The target is a BolA-like protein: MSRIERIQEKLSVLKPHFQEIIDESYKHASHYDGIHSHIKIRIAAETLQGKSLIVSHRTINNLLADEFNSGLHALSIEVI

The starting nanobody, numbered sequentially along its chain: QVQLQESGGGLVQAGGSLRLSCAASGSISILIDMGWYRQAPGKQRELVAHSDEYGRTYYADSVKGRFTISRDNAKNTVYLQMNSLKPEDTAVYYCNAYELISSSDLTVYWGQGTQVTVSS

Predicted structure:
Amino acid sequence: MSRIERIQEKLSVLKPHFQEIIDESYKHASHYDGIHSHIKIRIAAETLQGKSLIVSHRTINNLLADEFNSGLHALSIEVI
Amino acid sequence: QVQLQESGGGLVQAGGSLRLSCAASGSISILIDMGWYRQAPGKQRELVAHSDEYGRTYYADSVKGRFTISRDNAKNTVYLQMNSLKPEDTAVYYCNAYELISSSDLTVYWGQGTQVTVSS
């Protein structure tokens, strides 16, 4: 499974009604490495309703903990 | 983009102290939260402490009373004072920081880690 596919699967526990996963590695020196080291997530889910932006970010970071151990360096999250 | 650099790790005897530093550099807008995580071999990365831009703090139960997080916002630097160290504190310590991109968009960055080894 690719990193993007793994992230899609892990985010499904939040039951999002919208999600988009974007490789932003091209904006950084490591964008040629093929490991998707810089990812942006755009997400809308009722499970995130009422949470602050930082709490929502932490919720998703916990779901993706293995990815940070395997080359995910930066993660941008936009909550819609 | 933001780069984080940890320093201050090393070998220390049980009961000793270390102070970790993490300096953020690069094109930085607003860092709303900075924190420390650790990872021992074969374990998941765990939160140790974090601090927001107003100085509010959180600590994992395992380090309360022994570790103190602090920030110097002018230097975009976060510190972790670790006292009364135990062998179970042995881990790679990672710094992270959250950059506010817009009202609905945050980016987290991670440092490369610094090794802390506590001998018995």
């Amino acid at each position: 499974m690719s990193r993007i596919e793994r992230i899609q699967e892990k985010l499904s526990v939040l039951k999002p009604h919208f999600q988009e996963i974007i490789d932003e590695s091209y904006k950084h020196a490591s964008h040629y490495d093929g490991i998707h080291s810089h990812i942006k997530i755009r997400i809308a889910a009722e499970t995130l309703q009422g949470k602050s932006l930082i709490v929502s970010h932490r919720t998703i970071n916990n779901l993706l903990a293995d990815e940070f151990n395997s080359g995910l360096h930066a993660l941008s999250i936009e909550v819609i | 983009q933001v780069q984080l650099q940890e320093s201050g790790g090393g070998l220390v005897q049980a009961g000793g102290s270390l102070r970790l530093s993490c300096a953020a550099s690069g094109s930085i807008s607003i860092l709303i939260d900075m924190g420390w995580y650790r990872q021992a071999p074969g374990k998941q990365r765990e939160l140790v402490a974090h601090s927001d831009e107003y100085g509010r703090t959180y600590y994992a139960d395992s380090v309360k009373g022994r570790f103190t997080i602090s920030r110097d916002n002018a230097k975009n630097t976060v510190y972790l004072q670790m006292n009364s160290l135990k062998p179970e504190d042995t881990a790679v310590y990672y710094c992270n920081a959250y950059e506010l991109i817009s009202s609905s968009d945050l980016t987290v960055y991670w440092g490369q880690g610094t090794q802390v080894t506590v001998s018995s």

All structures and outcomes here are predictions, with no binding measurements behind them.

What happens when the binder takes the CDR3 replacements L106W and Y109K? The design is computed to be strongly unfavorable. L106 originally nestles against the target's helical L53, I54 and H57, while Y109 covers target A74. Tryptophan may be too bulky or lysine too polar, but no reliable complex emerges to settle which.

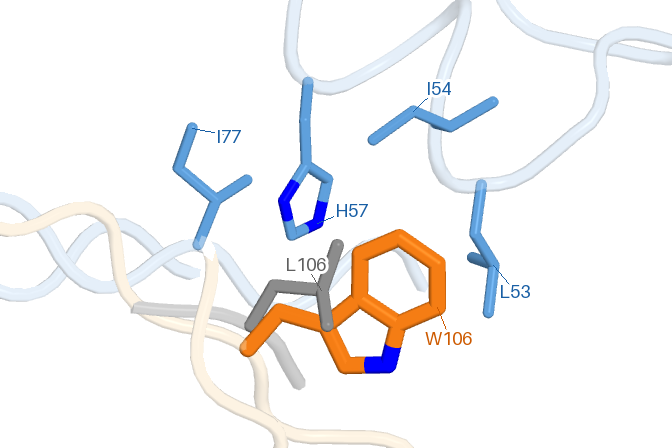
L106W is shown with the old side chain gray, the new one orange, and target L53, I54, H57 and I77 blue. Only one of the repeated predictions is pictured each time, with dashes for its possible hydrogen bonds; the text follows the consensus of the predictions, so the two can differ.

How does the binder fare with D33E in CDR1 and S104N in CDR3? This pair is computed to be favorable and becomes the running best. The longer E33 keeps the salt bridge to target R58 and also reaches target I54. N104 retains its backbone pairing with target V79 and adds a side-chain hydrogen bond to that backbone. Either addition could account for the gain.

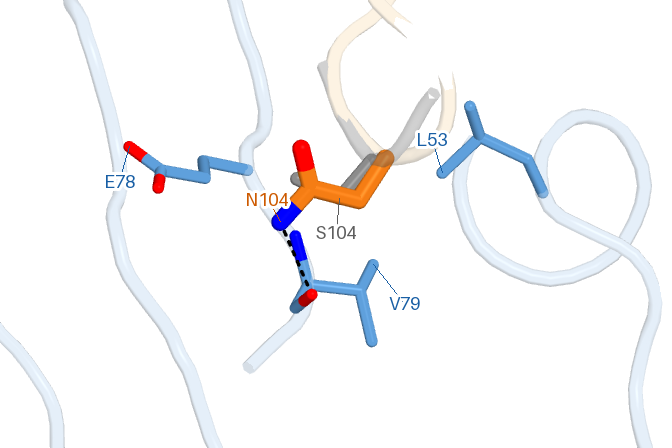
S104N is shown beside target L53, E78 and V79.

What follows from H50F in CDR2 together with L106V? The result is computed to be unfavorable. F50 still lies against target R58 but cannot make histidine's hydrogen bond, and the shorter V106 no longer reaches target I54. Binder N104 also loses its extra bond to target V79, so several losses may contribute.

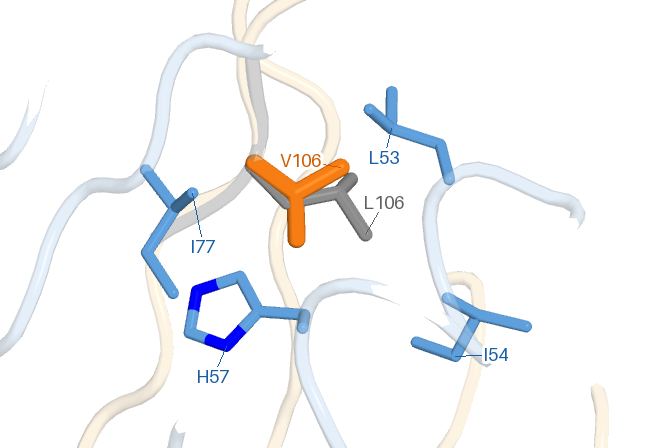
L106V is shown with target L53, I54, H57 and I77.

How do Y98H and L106Y, both in CDR3, affect the running best? They are computed to be highly unfavorable, leaving no dependable binding mode. Binder Y98 normally rests on target I54 and H57 and hydrogen-bonds to target N61. Histidine may fall short of those partners, while tyrosine may crowd leucine's place on the same helix.

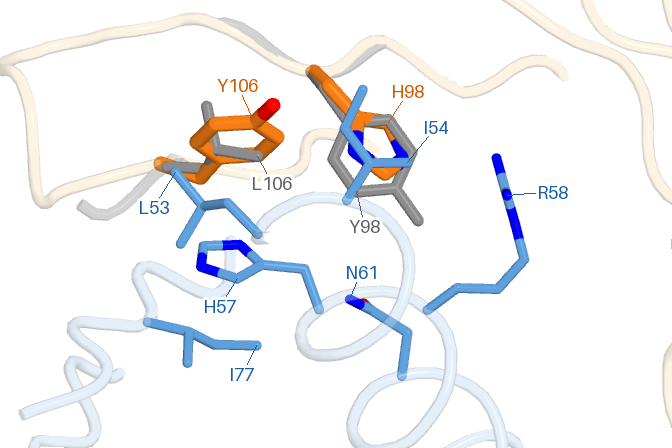
L106Y and Y98H appear with target L53, I54, H57, R58, N61 and I77.

What about E33L with N104D? This design is computed to be very unfavorable, and its placement is uncertain. Leucine cannot continue the salt bridge to target R58. Aspartate cannot donate asparagine's hydrogen bond to the target V79 backbone, and it brings negative charge near target E78. Either could be responsible.

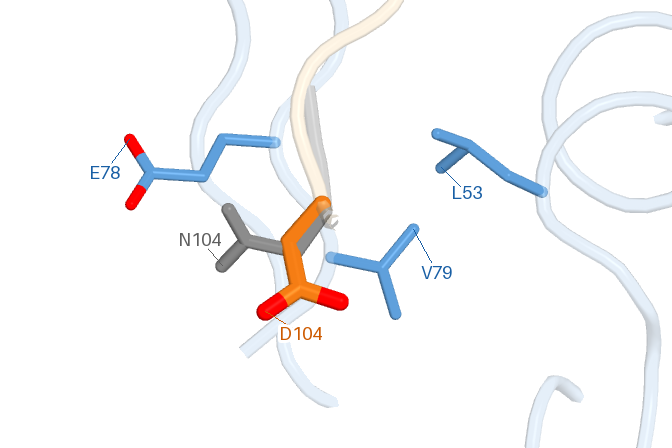
N104D is shown near target L53, E78 and V79.

What do the two tryptophans of E33W and L106W do? Their effect is computed to be strongly unfavorable. The acid facing target R58 disappears, and a large ring replaces the leucine beside target L53, I54 and H57. With no trustworthy complex, crowding and lost charge pairing remain only possibilities.

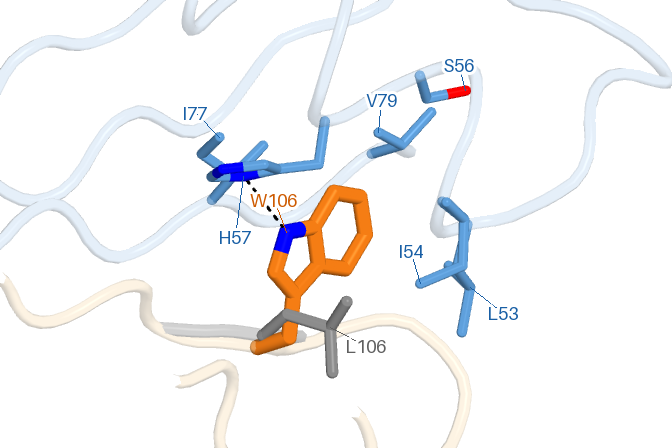
L106W is drawn among target L53, I54, S56, H57, I77 and V79.

How does CDR3 respond to D105F and T107L? The combination is computed to be deeply unfavorable and yields no convincing arrangement. Binder D105 forms a salt bridge with target K40 and a hydrogen bond with target S76, which binder T107 also touches. Two hydrophobic side chains may suit this polar strand surface poorly.

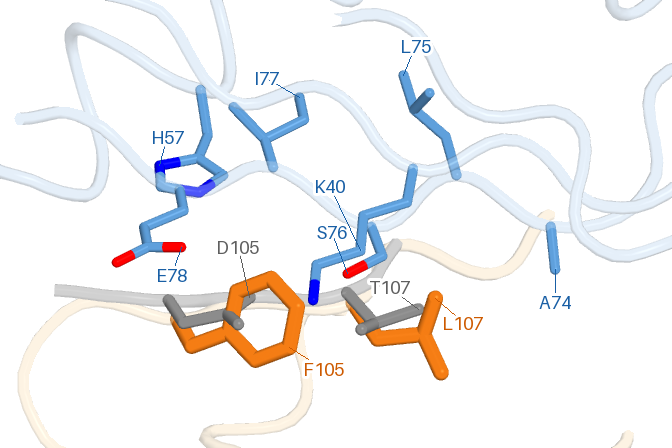
D105F and T107L appear with target K40, H57 and A74 through E78.

What comes of E99D and V108M in CDR3? Computed to be favorable, this design takes over as the running best. Neither acid at binder position 99 engages the target steadily. M108 keeps valine's backbone pairing with target L75 and its contact with F68, but has less contact with the target's H57 and L75. Binder framework R45 also loses its hydrogen bond to target N69. These contacts do not explain the gain.

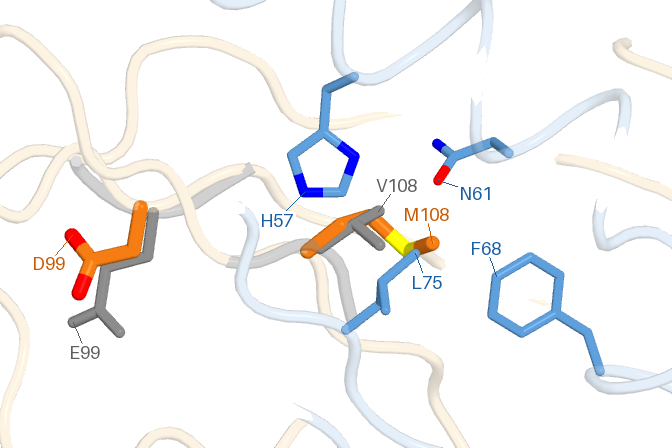
V108M and E99D are shown with target H57, N61, F68 and L75.

What is the effect of D105E with M108E? It is computed to be unfavorable. E105 preserves aspartate's contacts, whereas E108 leaves target F68 and hydrogen-bonds to target H57 and N61. Meanwhile, binder Y98 loses its bond to N61 and binder L106 its backbone bond to H57. The new acid seems to displace existing bonds while sacrificing hydrophobic contact.

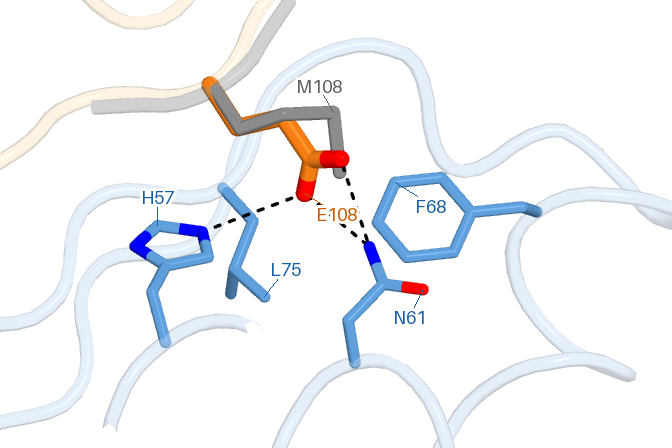
M108E is shown with target H57, N61, F68 and L75.

Where does E33D plus Y109L lead? The outcome is computed to be strongly unfavorable. D33 still meets target I54 and R58, but L109 only grazes target H73 and A74, where tyrosine lay firmly against A74. Binder M108 gains contact with target H57, while hydrogen bonds from binder Q39 to target N69 and binder D105 to target S76 vanish. A subtle shift across the interface may be involved.

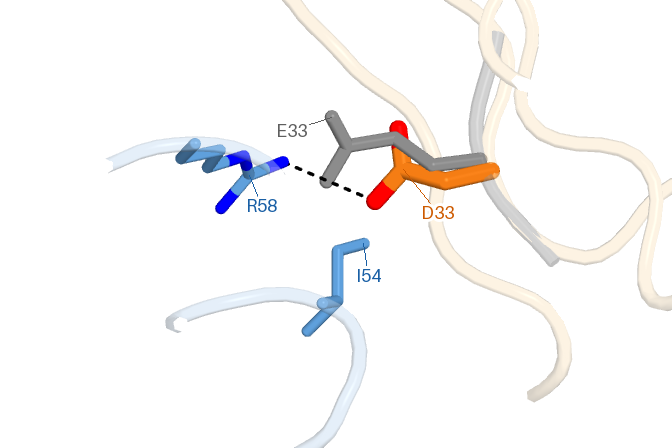
E33D is shown beside target I54 and R58.

How does D105I combine with L106Y? Together they are computed to be highly unfavorable, with no credible complex. Isoleucine cannot maintain the polar bonds to target K40 and S76. Once again, an aromatic ring replaces the leucine against the target helix, making crowding a plausible contributor.

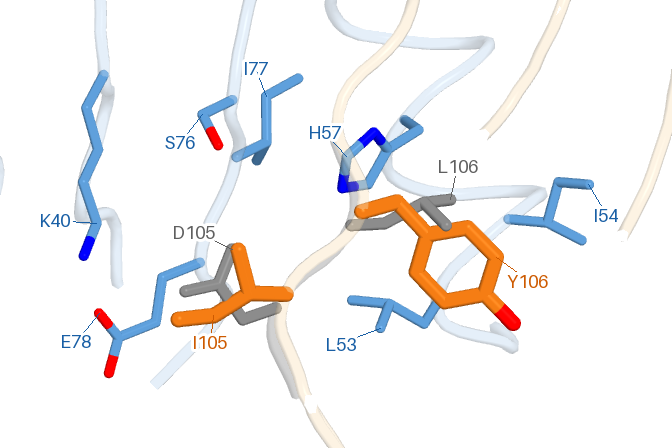
L106Y and D105I appear with target K40, L53, I54, H57, S76, I77 and E78.

What happens with E33M and T107N? This pairing is computed to be very unfavorable, and the binder's position is unresolved. Methionine has no charge to offer target R58. Asparagine is polar, but may not reproduce threonine's close fit and hydrogen bond with target S76.

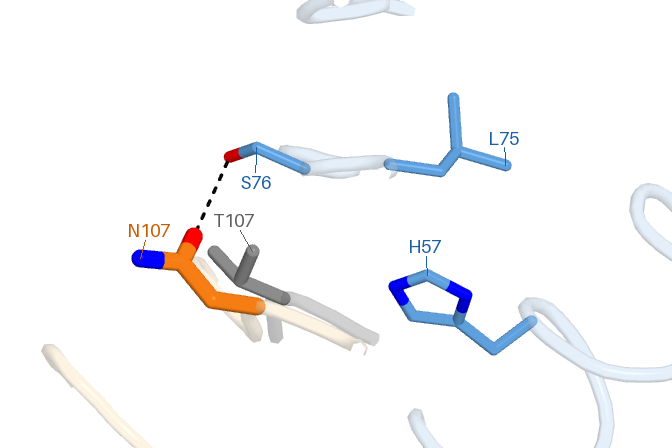
T107N is shown near target H57, L75 and S76.

How do N104Y and T107W compare with the running best? They are computed to be roughly neutral and are not kept. Y104 gives up the bonds to target V79 and merely brushes target L53. W107 trades threonine's hydrogen bond for broad contact with target E24, H38, I39 and A74 through S76. Binder L106 shifts its backbone bonding from target I77 to S76, and binder D105 leaves target E78. Gains may offset losses, and position 107 evidently has room for a large ring.

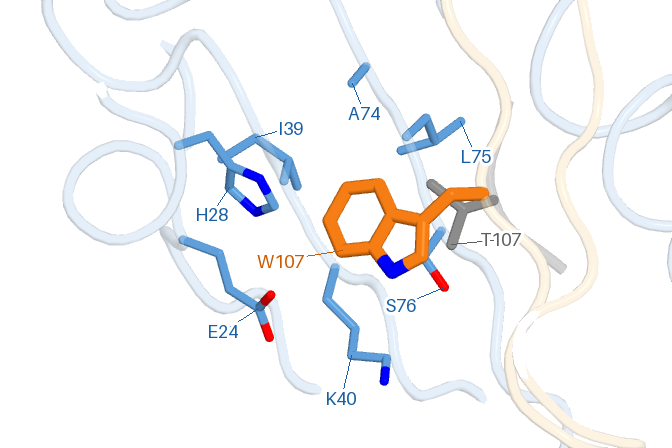
T107W is drawn with target E24, H28, I39, K40, A74, L75 and S76.

What results from D105G and Y109H? The change is computed to be about neutral, so the running best stands. Glycine loses the bonds to target K40 and S76, but also removes a like charge beside target E78, which may compensate. H109 only skims target H73 and A74, while binder M108 gains contact with target H57. Neither the K40 salt bridge nor close contact with A74 appears indispensable.

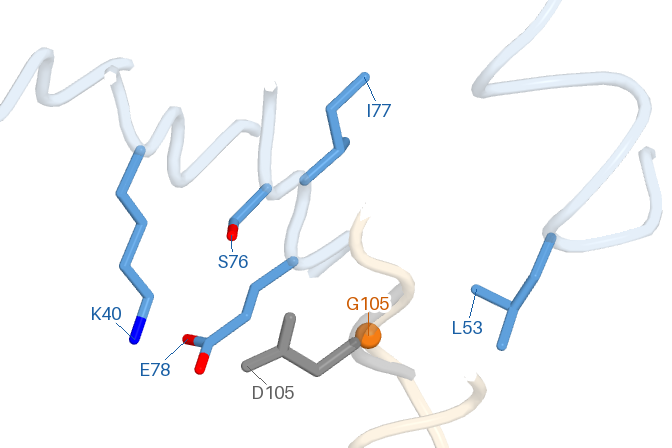
D105G is shown with target K40, L53, S76, I77 and E78.

What does Y58D in CDR2 do alongside D105E? The design is computed to be favorable, and both replacements enter the running best. Binder position 58 has no lasting target contact before or after. E105 keeps the bonds to target K40 and S76 and remains against the like-charged target E78. The contacts leave the gain unexplained, though it strengthens the suspicion that M108E caused the earlier decline alongside D105E.

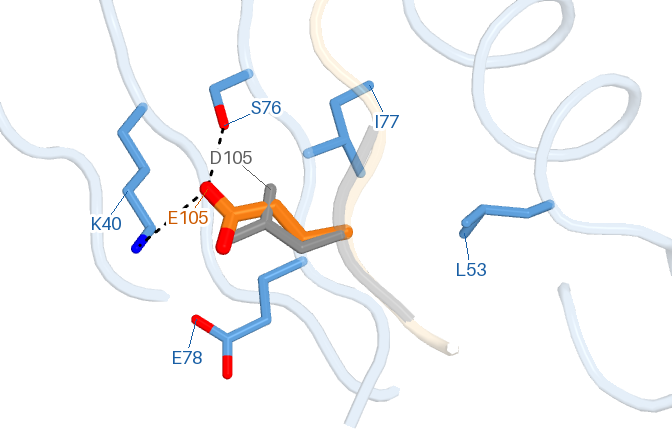
D105E is shown with target K40, L53, S76, I77 and E78.

How does the binder respond to Y98S with E105I? This is computed to be strongly unfavorable. The small S98 loses tyrosine's hold on target I54, H57 and N61, and I105 touches target E78 without bonding to K40 or S76. Binder H50 loses its hydrogen bond to target R58, although binder R45 regains one to target N69. Since glycine was tolerated at 105, the missing tyrosine is a likely contributor.

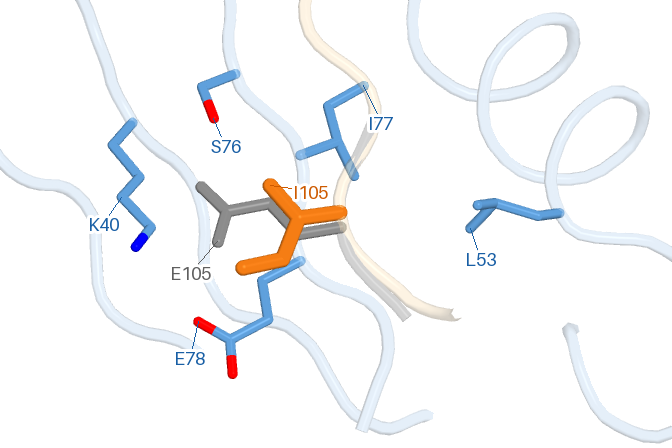
E105I is shown with target K40, L53, S76, I77 and E78.

What follows from L100V and L106A in CDR3? The pair is computed to be highly unfavorable. Binder position 100 stays in faint contact with target L53. A106 keeps the backbone pairing with target I77 but loses the contacts with target L53, I54 and H57, suggesting that backbone pairing cannot make up for an unfilled hydrophobic patch.

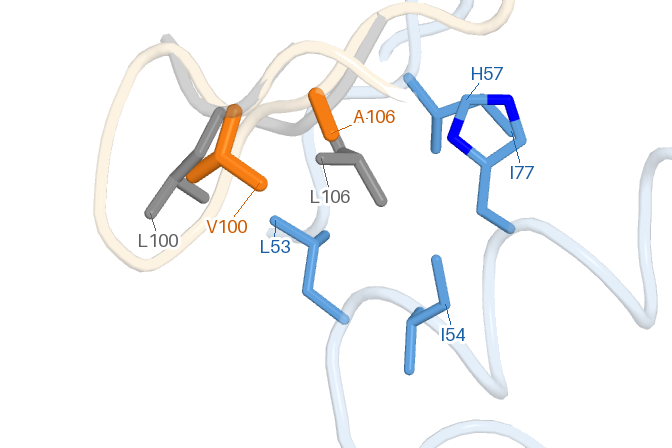
L106A and L100V appear with target L53, I54, H57 and I77.

What about S103N in CDR3 with L106N? Their effect is computed to be very unfavorable. Binder position 103 just brushes target L53 either way. N106 still meets target L53, H57 and I77, now bonding to H57 through its side chain, but loses target I54. Although near leucine in size, a polar amide probably suits this hydrophobic patch poorly.

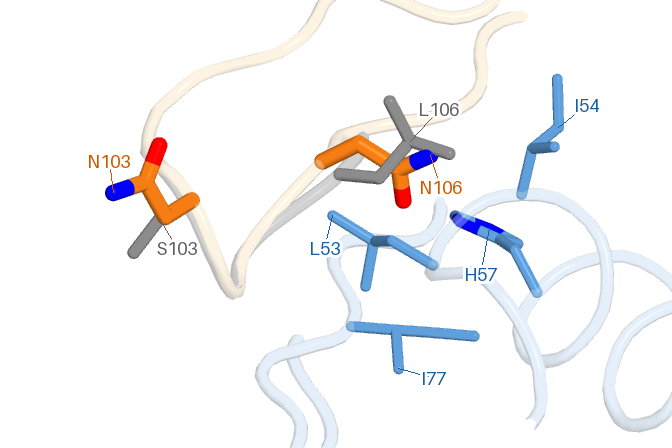
L106N and S103N appear with target L53, I54, H57 and I77.

How does L106R fare with T107N? This design is computed to be strongly unfavorable and has no reliable placement. Arginine would put a long, charged side chain by target L53 and I54, while asparagine again replaces the threonine bonded to target S76. Their effects cannot be separated.

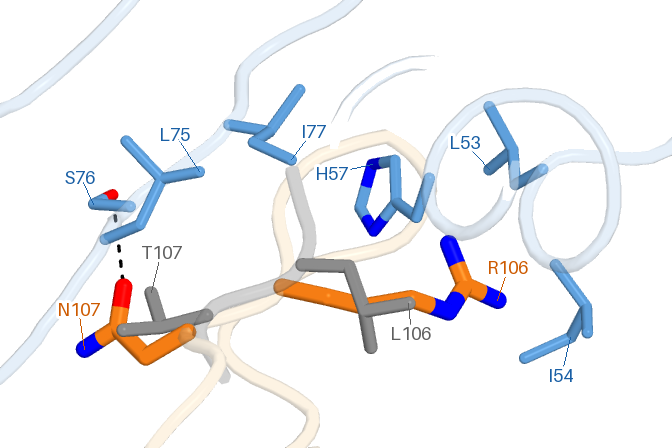
L106R and T107N appear with target L53, I54, H57, L75, S76 and I77.

The overall best design carries D33E, Y58D, E99D, S104N, D105E and V108M. It is computed to be far more favorable than the start, with a confidently modelled interface.

Its sequence is: QVQLQESGGGLVQAGGSLRLSCAASGSISILIEMGWYRQAPGKQRELVAHSDEYGRTDYADSVKGRFTISRDNAKNTVYLQMNSLKPEDTAVYYCNAYDLISSNELTMYWGQGTQVTVSS

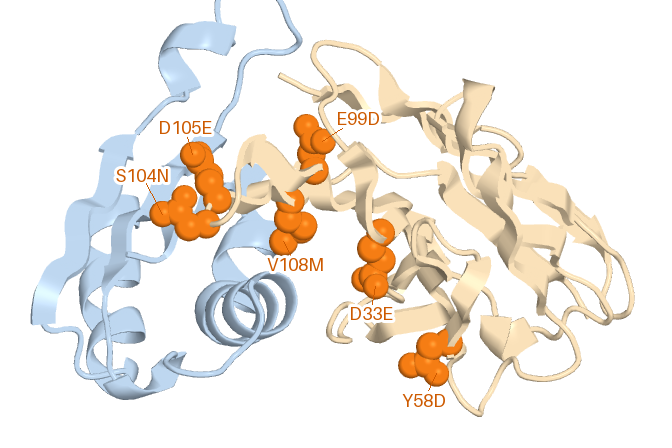
The final complex shows the target in pale blue, the binder in pale orange, and side chains that differ from the start as orange spheres.

The predictions favor a binder whose residues 104, 106, 108 and 110 pair their backbones with target V79, I77, L75 and H73, while side chains cover the neighboring helix. Against the target's L53, I54, H57 and N61, they favor leucine at binder position 106 and tyrosine at 98. Target R58 is best met by an acid at binder position 33, preferably glutamate, and histidine at 50. Target F68 suits hydrophobic partners such as binder M108 and W110.

Along the target strand, the favored binder residues are N104, E105, T107 and Y109, though these positions allow some variation. The predictions discourage smaller, aromatic or polar replacements at 106, loss of the acid at 33 or the tyrosine at 98, an acid at 108, and bulky hydrophobic residues at 105. Because every design changes two positions at once, each of these preferences remains an inference.